User: The target is a methyltransferase domain-containing protein from Micrococcales: MESIRRDRLESFVSLLKSEGRHGVLGLDCGAGMDGLQFVQSGIHFTGVDLSEESIHAARARGLEASVAGPESLPFADAAFSSIWAVDALSGLPPEQWDDVVRELGRVAEPGAPIAVVLPVPDPRGEGESRHDGFTVLRSPA

The starting design is a 75-residue minibinder: LRINIDDIEEGDRAYLHVRVLRPGEGLLFEAWFPVTGMPPEARRAFAFAIARFLRVLLEESEEEPVEITYRPVRR

The two are predicted to dock like this:
Amino acid sequence: MESIRRDRLESFVSLLKSEGRHGVLGLDCGAGMDGLQFVQSGIHFTGVDLSEESIHAARARGLEASVAGPESLPFADAAFSSIWAVDALSGLPPEQWDDVVRELGRVAEPGAPIAVVLPVPDPRGEGESRHDGFTVLRSPA
Amino acid sequence: LRINIDDIEEGDRAYLHVRVLRPGEGLLFEAWFPVTGMPPEARRAFAFAIARFLRVLLEESEEEPVEITYRPVRR
């Protein structure tokens, strides 16, 4: 599972570089492990998380990070050329999705790739095949 | 705008084929999402999760409602 997350992040970085995108907003960034990987890959990282303790840890690692909820991001319209939001919808009831997605669309540049994990009702489907709902979607151009 | 999602099976693998279409401009977005091993209800739920995400993104930039079509696998 962790190697899969690393592979997905590396693939996302490759996509960003192929399109000349130099920055990413990370939602629910936690203590910044994904953020470190983005920075080490040459992508400017800005993170948000609701946990003040997590943001302190992320900042201690040298990351740009702020305490904020995903439904009301403290950024201007079209501020980010990409968004890494793989944890942003986890545990949210459906009525809260739309507000989060609306904010992602607001702060994303037109056409910006947005990486998310969408909930799948039975992540342990039949047999050993599983789908965790990871996808990259785009803000409209 | 329209979001079309087709549930497609090819051999032992299955995919959701997602297309966003705008009249006069054609295809704006196309993607294939693996759903191999998901039961039909889970595939439908995932399809509508994708469509909901895209609809919210598109309706922020569109003046008219976005239409959604889902076609499950046929037999």
């Amino acid at each position: 599972m962790e190697s899969i997350r690393r592979d997905r992040l590396e693939s996302f970085v490759s996509l960003l570089k192929s399109e000349g995108r130099h920055g990413v907003l990370g939602l629910d960034c936690g203590a910044g492990m994904d953020g470190l990987q983005f920075v080490q890959s040459g992508i400017h990282f800005t993170g948000v998380d609701l946990s003040e303790e997590s943001i302190h840890a992320a900042r201690a690692r040298g990351l740009e990070a702020s305490v904020a909820g995903p439904e009301s991001l403290p950024f201007a319209d079209a501020a980010f050329s990409s968004i890494w939001a793989v944890d942003a919808l986890s545990g949210l009831p459906p009525e809260q999705w739309d507000d989060v997605v609306r904010e992602l669309g607001r702060v994303a540049e037109p056409g910006a790739p947005i990486a998310v994990v969408l909930p799948v009702p039975d992540p342990r489907g039949e047999g050993e095949s599983r789908h965790d709902g990871f996808t990259v979607l785009r803000s409209p151009a | 705008l329209r979001i079309n999602i087709d549930d497609i099976e090819e051999g032992d693998r299955a995919y959701l084929h997602v297309r966003v279409l705008r009249p006069g401009e054609g295809l704006l977005f196309e993607a294939w999402f693996p759903v191999t091993g998901m039961p039909p209800e889970a595939r439908r739920a995932f399809a509508f999760a994708i469509a909901r995400f895209l609809r919210v993104l598109l309706e922020e930039s569109e003046e008219e409602p976005v239409e959604i079509t889902y076609r499950p696998v046929r037999r």

How does it sit on the target?

Reply: All structures and binding changes here are computed predictions, not laboratory measurements. The binder lays its first helix across a largely hydrophobic surface. Its Phe53 nestles among target Leu89, Val101, Leu104, Val116, Leu118 and Leu137, while its Phe46 and Arg52 make contacts on either side. Next to the helix, the binder's third strand passes target Thr135 and Leu137.

User: Would you expect E60H to destabilise the complex?

Reply: No, predicted stability stays about the same. Binder Glu60, in a loop, only grazes target Arg102. Histidine rests against target Arg106 instead, while binder Phe53 loses contact with target Leu118. The starting design remains the incumbent, the best so far and the base for new replacements.

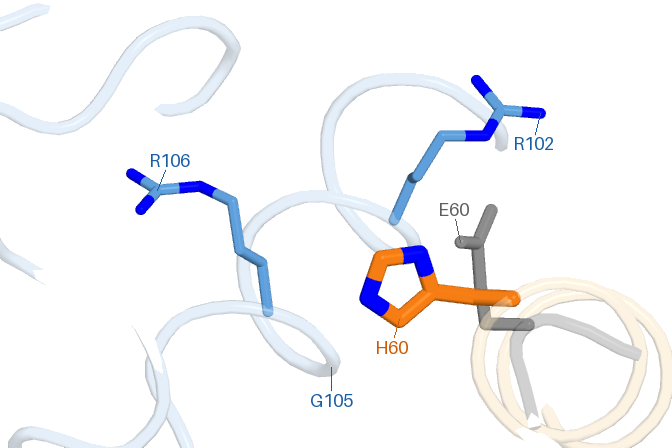
E60H beside target Arg102 and Arg106, with the old side chain gray, the new one orange and target residues blue. Throughout, dashed lines are the polar contacts of just the one model drawn; the discussion ignores those that don't recur across predictions.

User: Suppose F46V is introduced. What happens to binding?

Reply: It is predicted to weaken sharply. Binder Phe46 reaches from the helix to target Leu118, Val120, His131 and Gly133. The mutant cannot be placed reliably, so the reason is an inference: valine is probably too short for this patch, and its branching suits helices poorly.

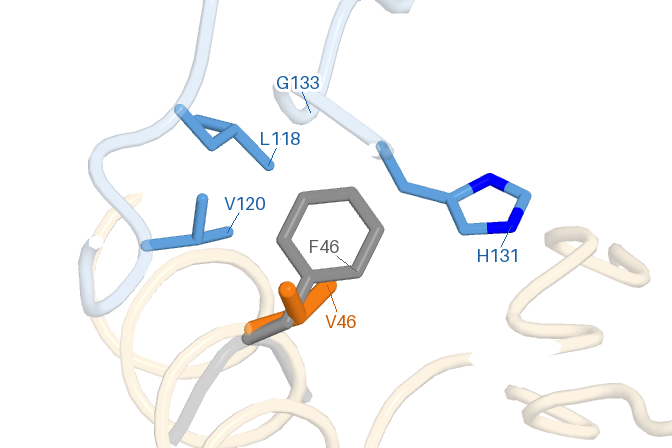
F46V with target Leu118, Val120, His131 and Gly133.

User: Is E60W harmful or helpful to the complex?

Reply: Harmful, by prediction. Binder Glu60 has little contact to lose, and the tryptophan mutant has no dependable binding geometry, so contacts do not explain the result. Since histidine is tolerated, the larger ring may be hard to accommodate.

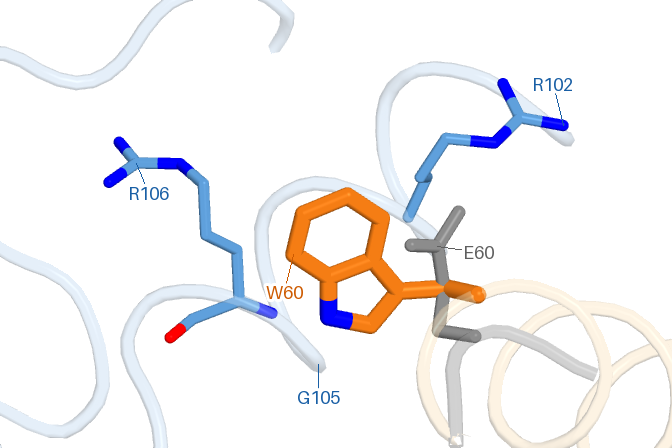
E60W with target Arg102, Gly105 and Arg106.

User: Is the F53E mutant an improvement over the incumbent?

Reply: No, it is a large predicted step backward. Binder Phe53 fills the hydrophobic hollow around target Val101, Leu104 and Leu118. The mutant's placement is uncertain, but glutamate would presumably give up that packing and bury a charge among nonpolar side chains.

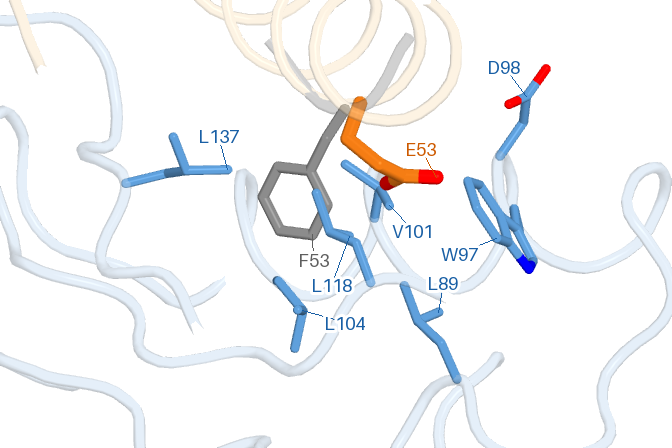
F53E laid onto the earlier design's pose, with target Leu89, Val101, Leu104, Leu118 and Leu137.

User: Would you expect F53Y to destabilise the complex?

Reply: Yes, it is likely to be greatly destabilised. Tyrosine keeps the ring of binder Phe53, yet no convincing bound arrangement emerges. Its hydroxyl may find neither room nor a hydrogen-bond partner among the target's leucines and valines. Together with F53E, this suggests a hollow that rejects polar groups.

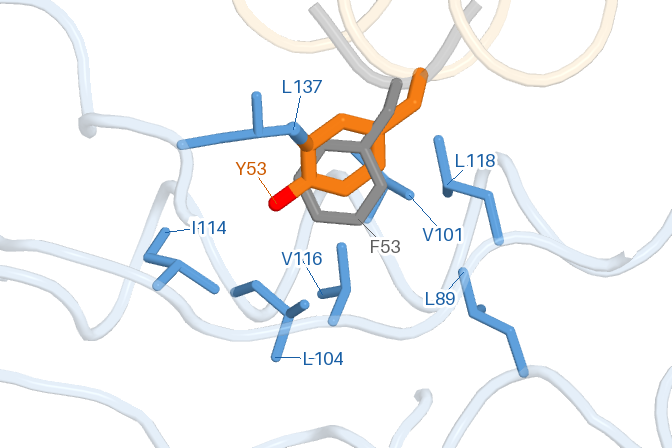
F53Y with target Leu89, Val101, Leu104, Val116, Leu118 and Leu137.

User: Suppose the binder carries I50L. How does binding respond?

Reply: Little change is predicted. Binder Ile50, on the helix, leans against target Leu118, and leucine does likewise. The two are similar in size and hydrophobicity, so this contact seems indifferent to where the side chain branches. The incumbent stays.

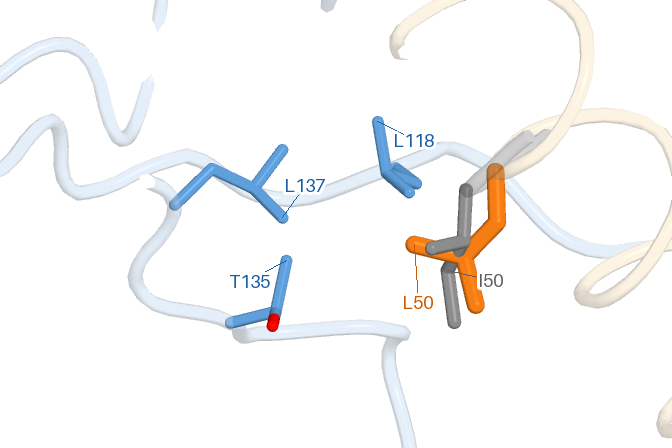
I50L with target Leu118, Thr135 and Leu137.

User: Is F46L harmful or helpful?

Reply: Neither; it is computed to be roughly neutral and is not kept. Leucine holds on to target Leu118 and Val120 but not His131 or Gly133, and binder Pro34 loses its backbone hydrogen bond to target His131. Compared with valine, leucine's extra reach appears sufficient, even without an aromatic ring.

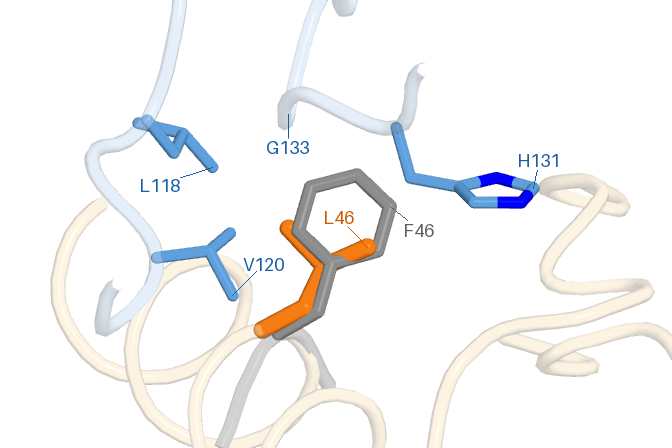
F46L with target Leu118, Val120, His131 and Gly133.

User: Does R52L improve on the incumbent?

Reply: No, predicted binding is far worse. From the helix, binder Arg52 forms a salt bridge with target Asp98, hydrogen-bonds to the backbone of target Pro94 and lies against target Trp97. Leucine can make neither polar interaction, which plausibly explains the loss, though the mutant's modelled position is too uncertain to confirm it.

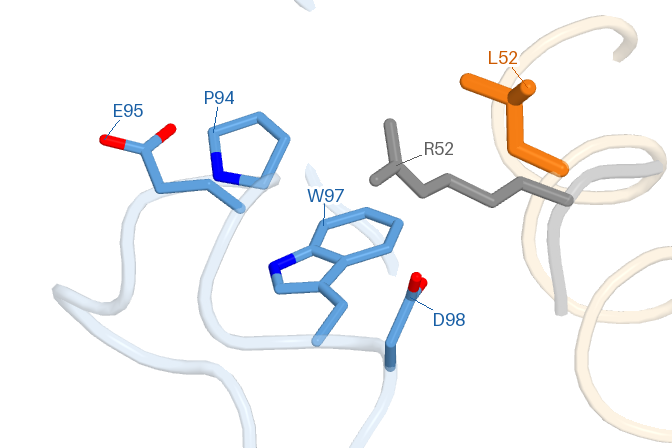
R52L with target Pro94, Trp97 and Asp98.

User: Would you expect F33Q to destabilise the complex?

Reply: No, the complex is predicted to be much more stable. Binder Phe33, on the third strand, simply rests on target Thr135 and Leu137. Glutamine still touches Thr135 and adds hydrogen bonds to it and to the backbone of target Phe134. Its amide probably satisfies polar groups on the target strand that a phenyl ring cannot.

Elsewhere, binder Leu28, Phe46 and Ile50 gain contacts with target Pro140, Thr135 and Leu137 respectively, while binder Pro34 loses its bond to target His131. The F33Q mutant becomes the incumbent.

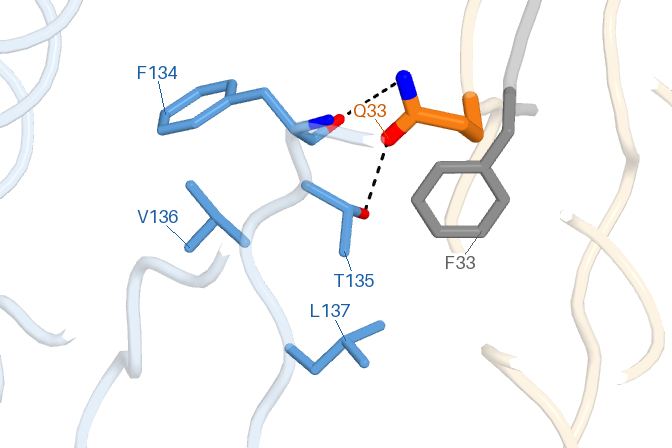
F33Q with target Phe134, Thr135 and Leu137.

User: Suppose A42H is added. What happens to binding?

Reply: The prediction hardly moves. Binder Ala42, early in the helix, skims target Val120 and Pro121, whereas histidine reaches target Pro123 and His131. Binder Pro39, Ala45 and Phe46 meanwhile lose touch with target Pro123, Pro121 and Leu118 respectively. Gains and losses may cancel, and alanine stays.

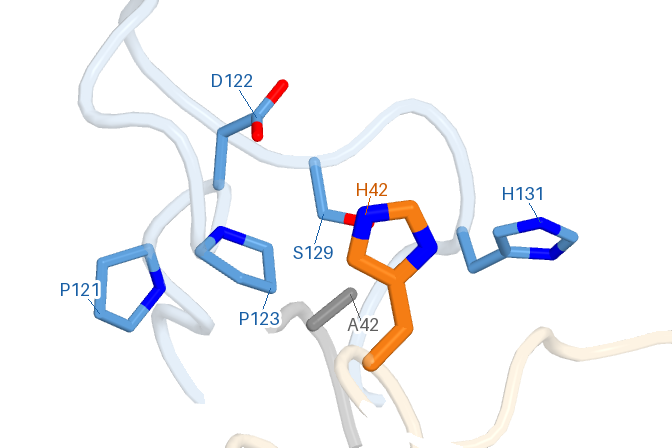
A42H with target Pro121, Pro123 and His131.

User: Does I50E harm or help the complex?

Reply: It is expected to harm it. In the incumbent, binder Ile50 touches target Leu118 and Leu137; glutamate retains only Leu118, and surrounding contacts shift in both directions. Given that leucine is tolerated here, the likely cost is placing a charge against a hydrophobic surface.

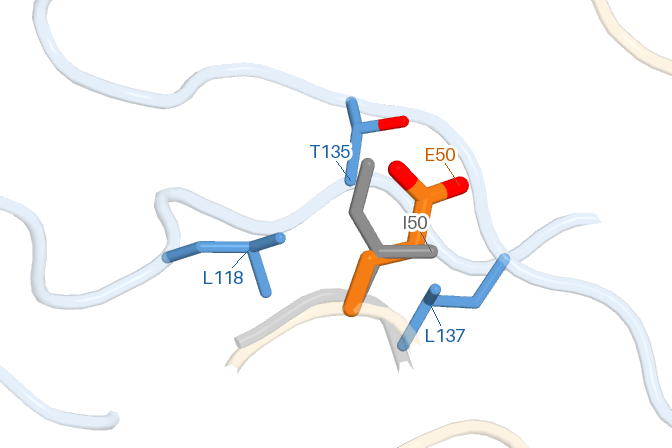
I50E with target Leu118, Thr135 and Leu137.

User: Is the Q33M mutant an improvement over the incumbent?

Reply: No, it is modelled as a step backward. Methionine still lies against target Thr135 but lacks glutamine's hydrogen bonds to that residue and to target Phe134. Because the side chains are similar in length, this supports the idea that the amide matters, beyond simply removing phenylalanine's bulk.

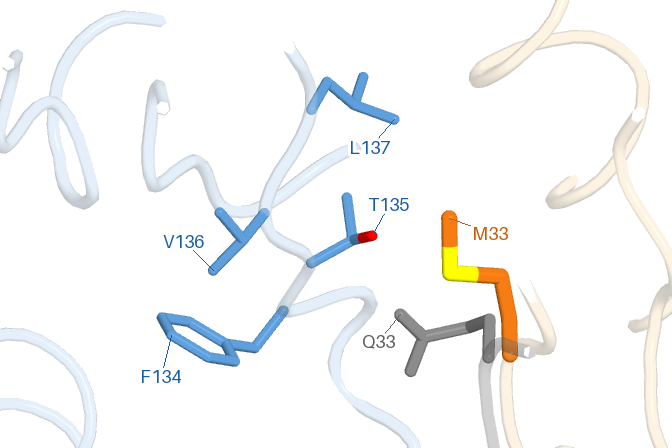
Q33M with target Phe134, Thr135 and Leu137.

User: Would you expect L57F to destabilise the complex?

Reply: Yes, it is likely destabilised. Binder Leu57, late in the helix, meets target Val101, Ile114 and Ser139. Phenylalanine keeps these and adds target Gly105, Arg138 and Pro140, but binder Ile50 parts from target Leu137. The ring may disturb how the helix sits, so touching more residues need not mean fitting better.

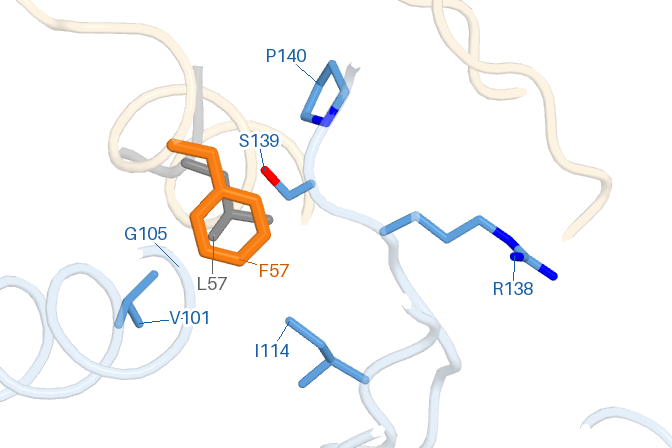
L57F with target Val101, Gly105, Ile114, Arg138, Ser139 and Pro140.

User: Suppose F46A is introduced. How does binding fare?

Reply: It is expected to weaken greatly. The incumbent's Phe46 covers target Leu118, Val120, Gly133 and Thr135. No trustworthy complex emerges with alanine, whose methyl group would probably leave that patch uncovered. This fits the valine and leucine mutants in suggesting that the position needs hydrophobic reach.

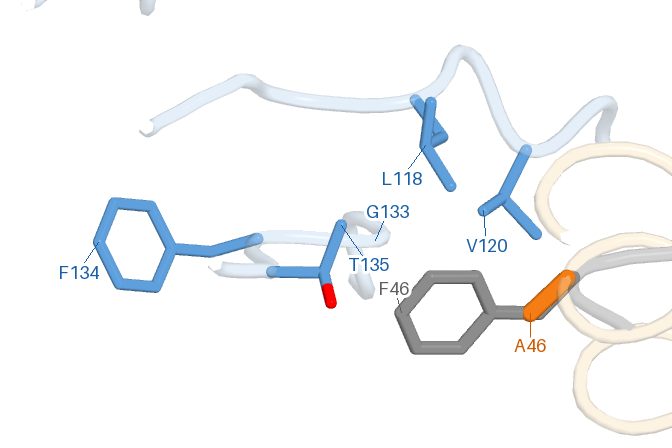
F46A with target Leu118, Val120, Gly133 and Thr135.

User: Is A49I harmful or helpful?

Reply: Neither; the prediction is roughly neutral. Binder Ala49 touches target Leu118 from the helix, and isoleucine finds no additional partner. Other contacts are exchanged: binder Leu57 picks up target Leu137, for example, while binder Phe29 loses it. The extra bulk seems tolerated without benefit, so alanine stays.

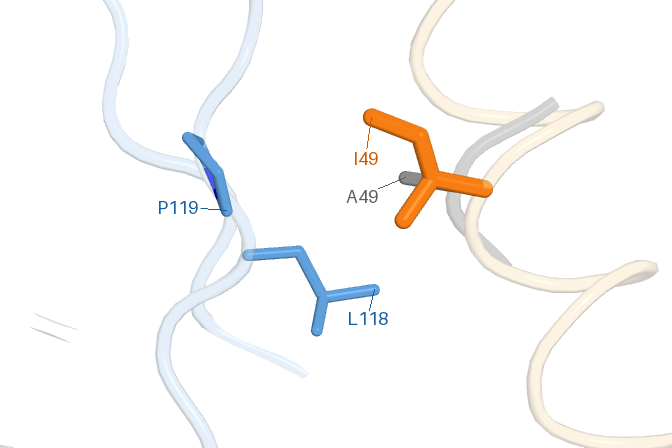
A49I with target Leu118 and Pro119.

User: Is the L58Y mutant an improvement over the incumbent?

Reply: Yes, a large predicted improvement. Binder Leu58, near the helix's end, rests on target Pro140. Tyrosine preserves that contact and hydrogen-bonds to the backbone of target Arg138. Its ring probably suits the proline, while its hydroxyl may find the partner it seems to lack at binder position 53.

Other changes may contribute. Binder Arg55 gains a salt bridge with target Asp98, binder Leu54 meets target Leu137, and binder Arg52 bonds to target Pro94, although that bond also appears in poorer mutants. Binder Leu28, Ile50 and Phe53 lose some packing. This mutant becomes the incumbent.

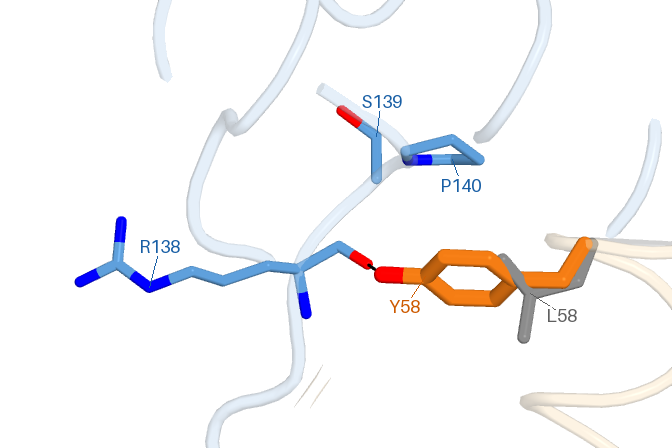
L58Y with target Arg138, Ser139 and Pro140.

User: Which design ranks best overall?

Reply: The one carrying F33Q and L58Y, which has a confidently modelled interface and far better predicted binding than the start: LRINIDDIEEGDRAYLHVRVLRPGEGLLFEAWQPVTGMPPEARRAFAFAIARFLRVLYEESEEEPVEITYRPVRR

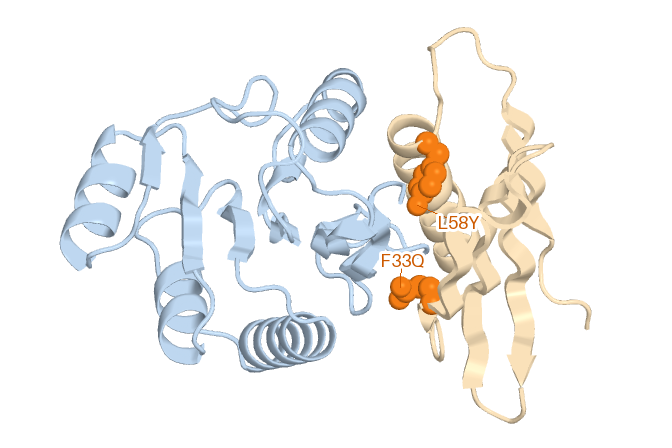
The whole final complex, with the target pale blue, the binder pale orange and the F33Q and L58Y side chains as orange spheres.

User: What does this target want from a binder?

Reply: The predictions favor a hydrophobic helix face bordered by well-placed polar groups. At the centre, they favor binder Phe53 in the hollow around target Val101, Val116 and Leu118. Around it on the binder, they favor phenylalanine or leucine at 46, isoleucine or leucine at 50, and leucine over phenylalanine at 57. At the borders, they favor binder Arg52 pairing with target Asp98, binder Gln33 hydrogen-bonding to target Thr135, and binder Tyr58 reaching the backbone of target Arg138.

They argue against short side chains at binder position 46, glutamate at 50 or 53, a hydroxyl on the ring at 53, nonpolar replacements at 33 or 52, and tryptophan at 60. The larger side chains tried at 42 and 49 bring no clear predicted gain.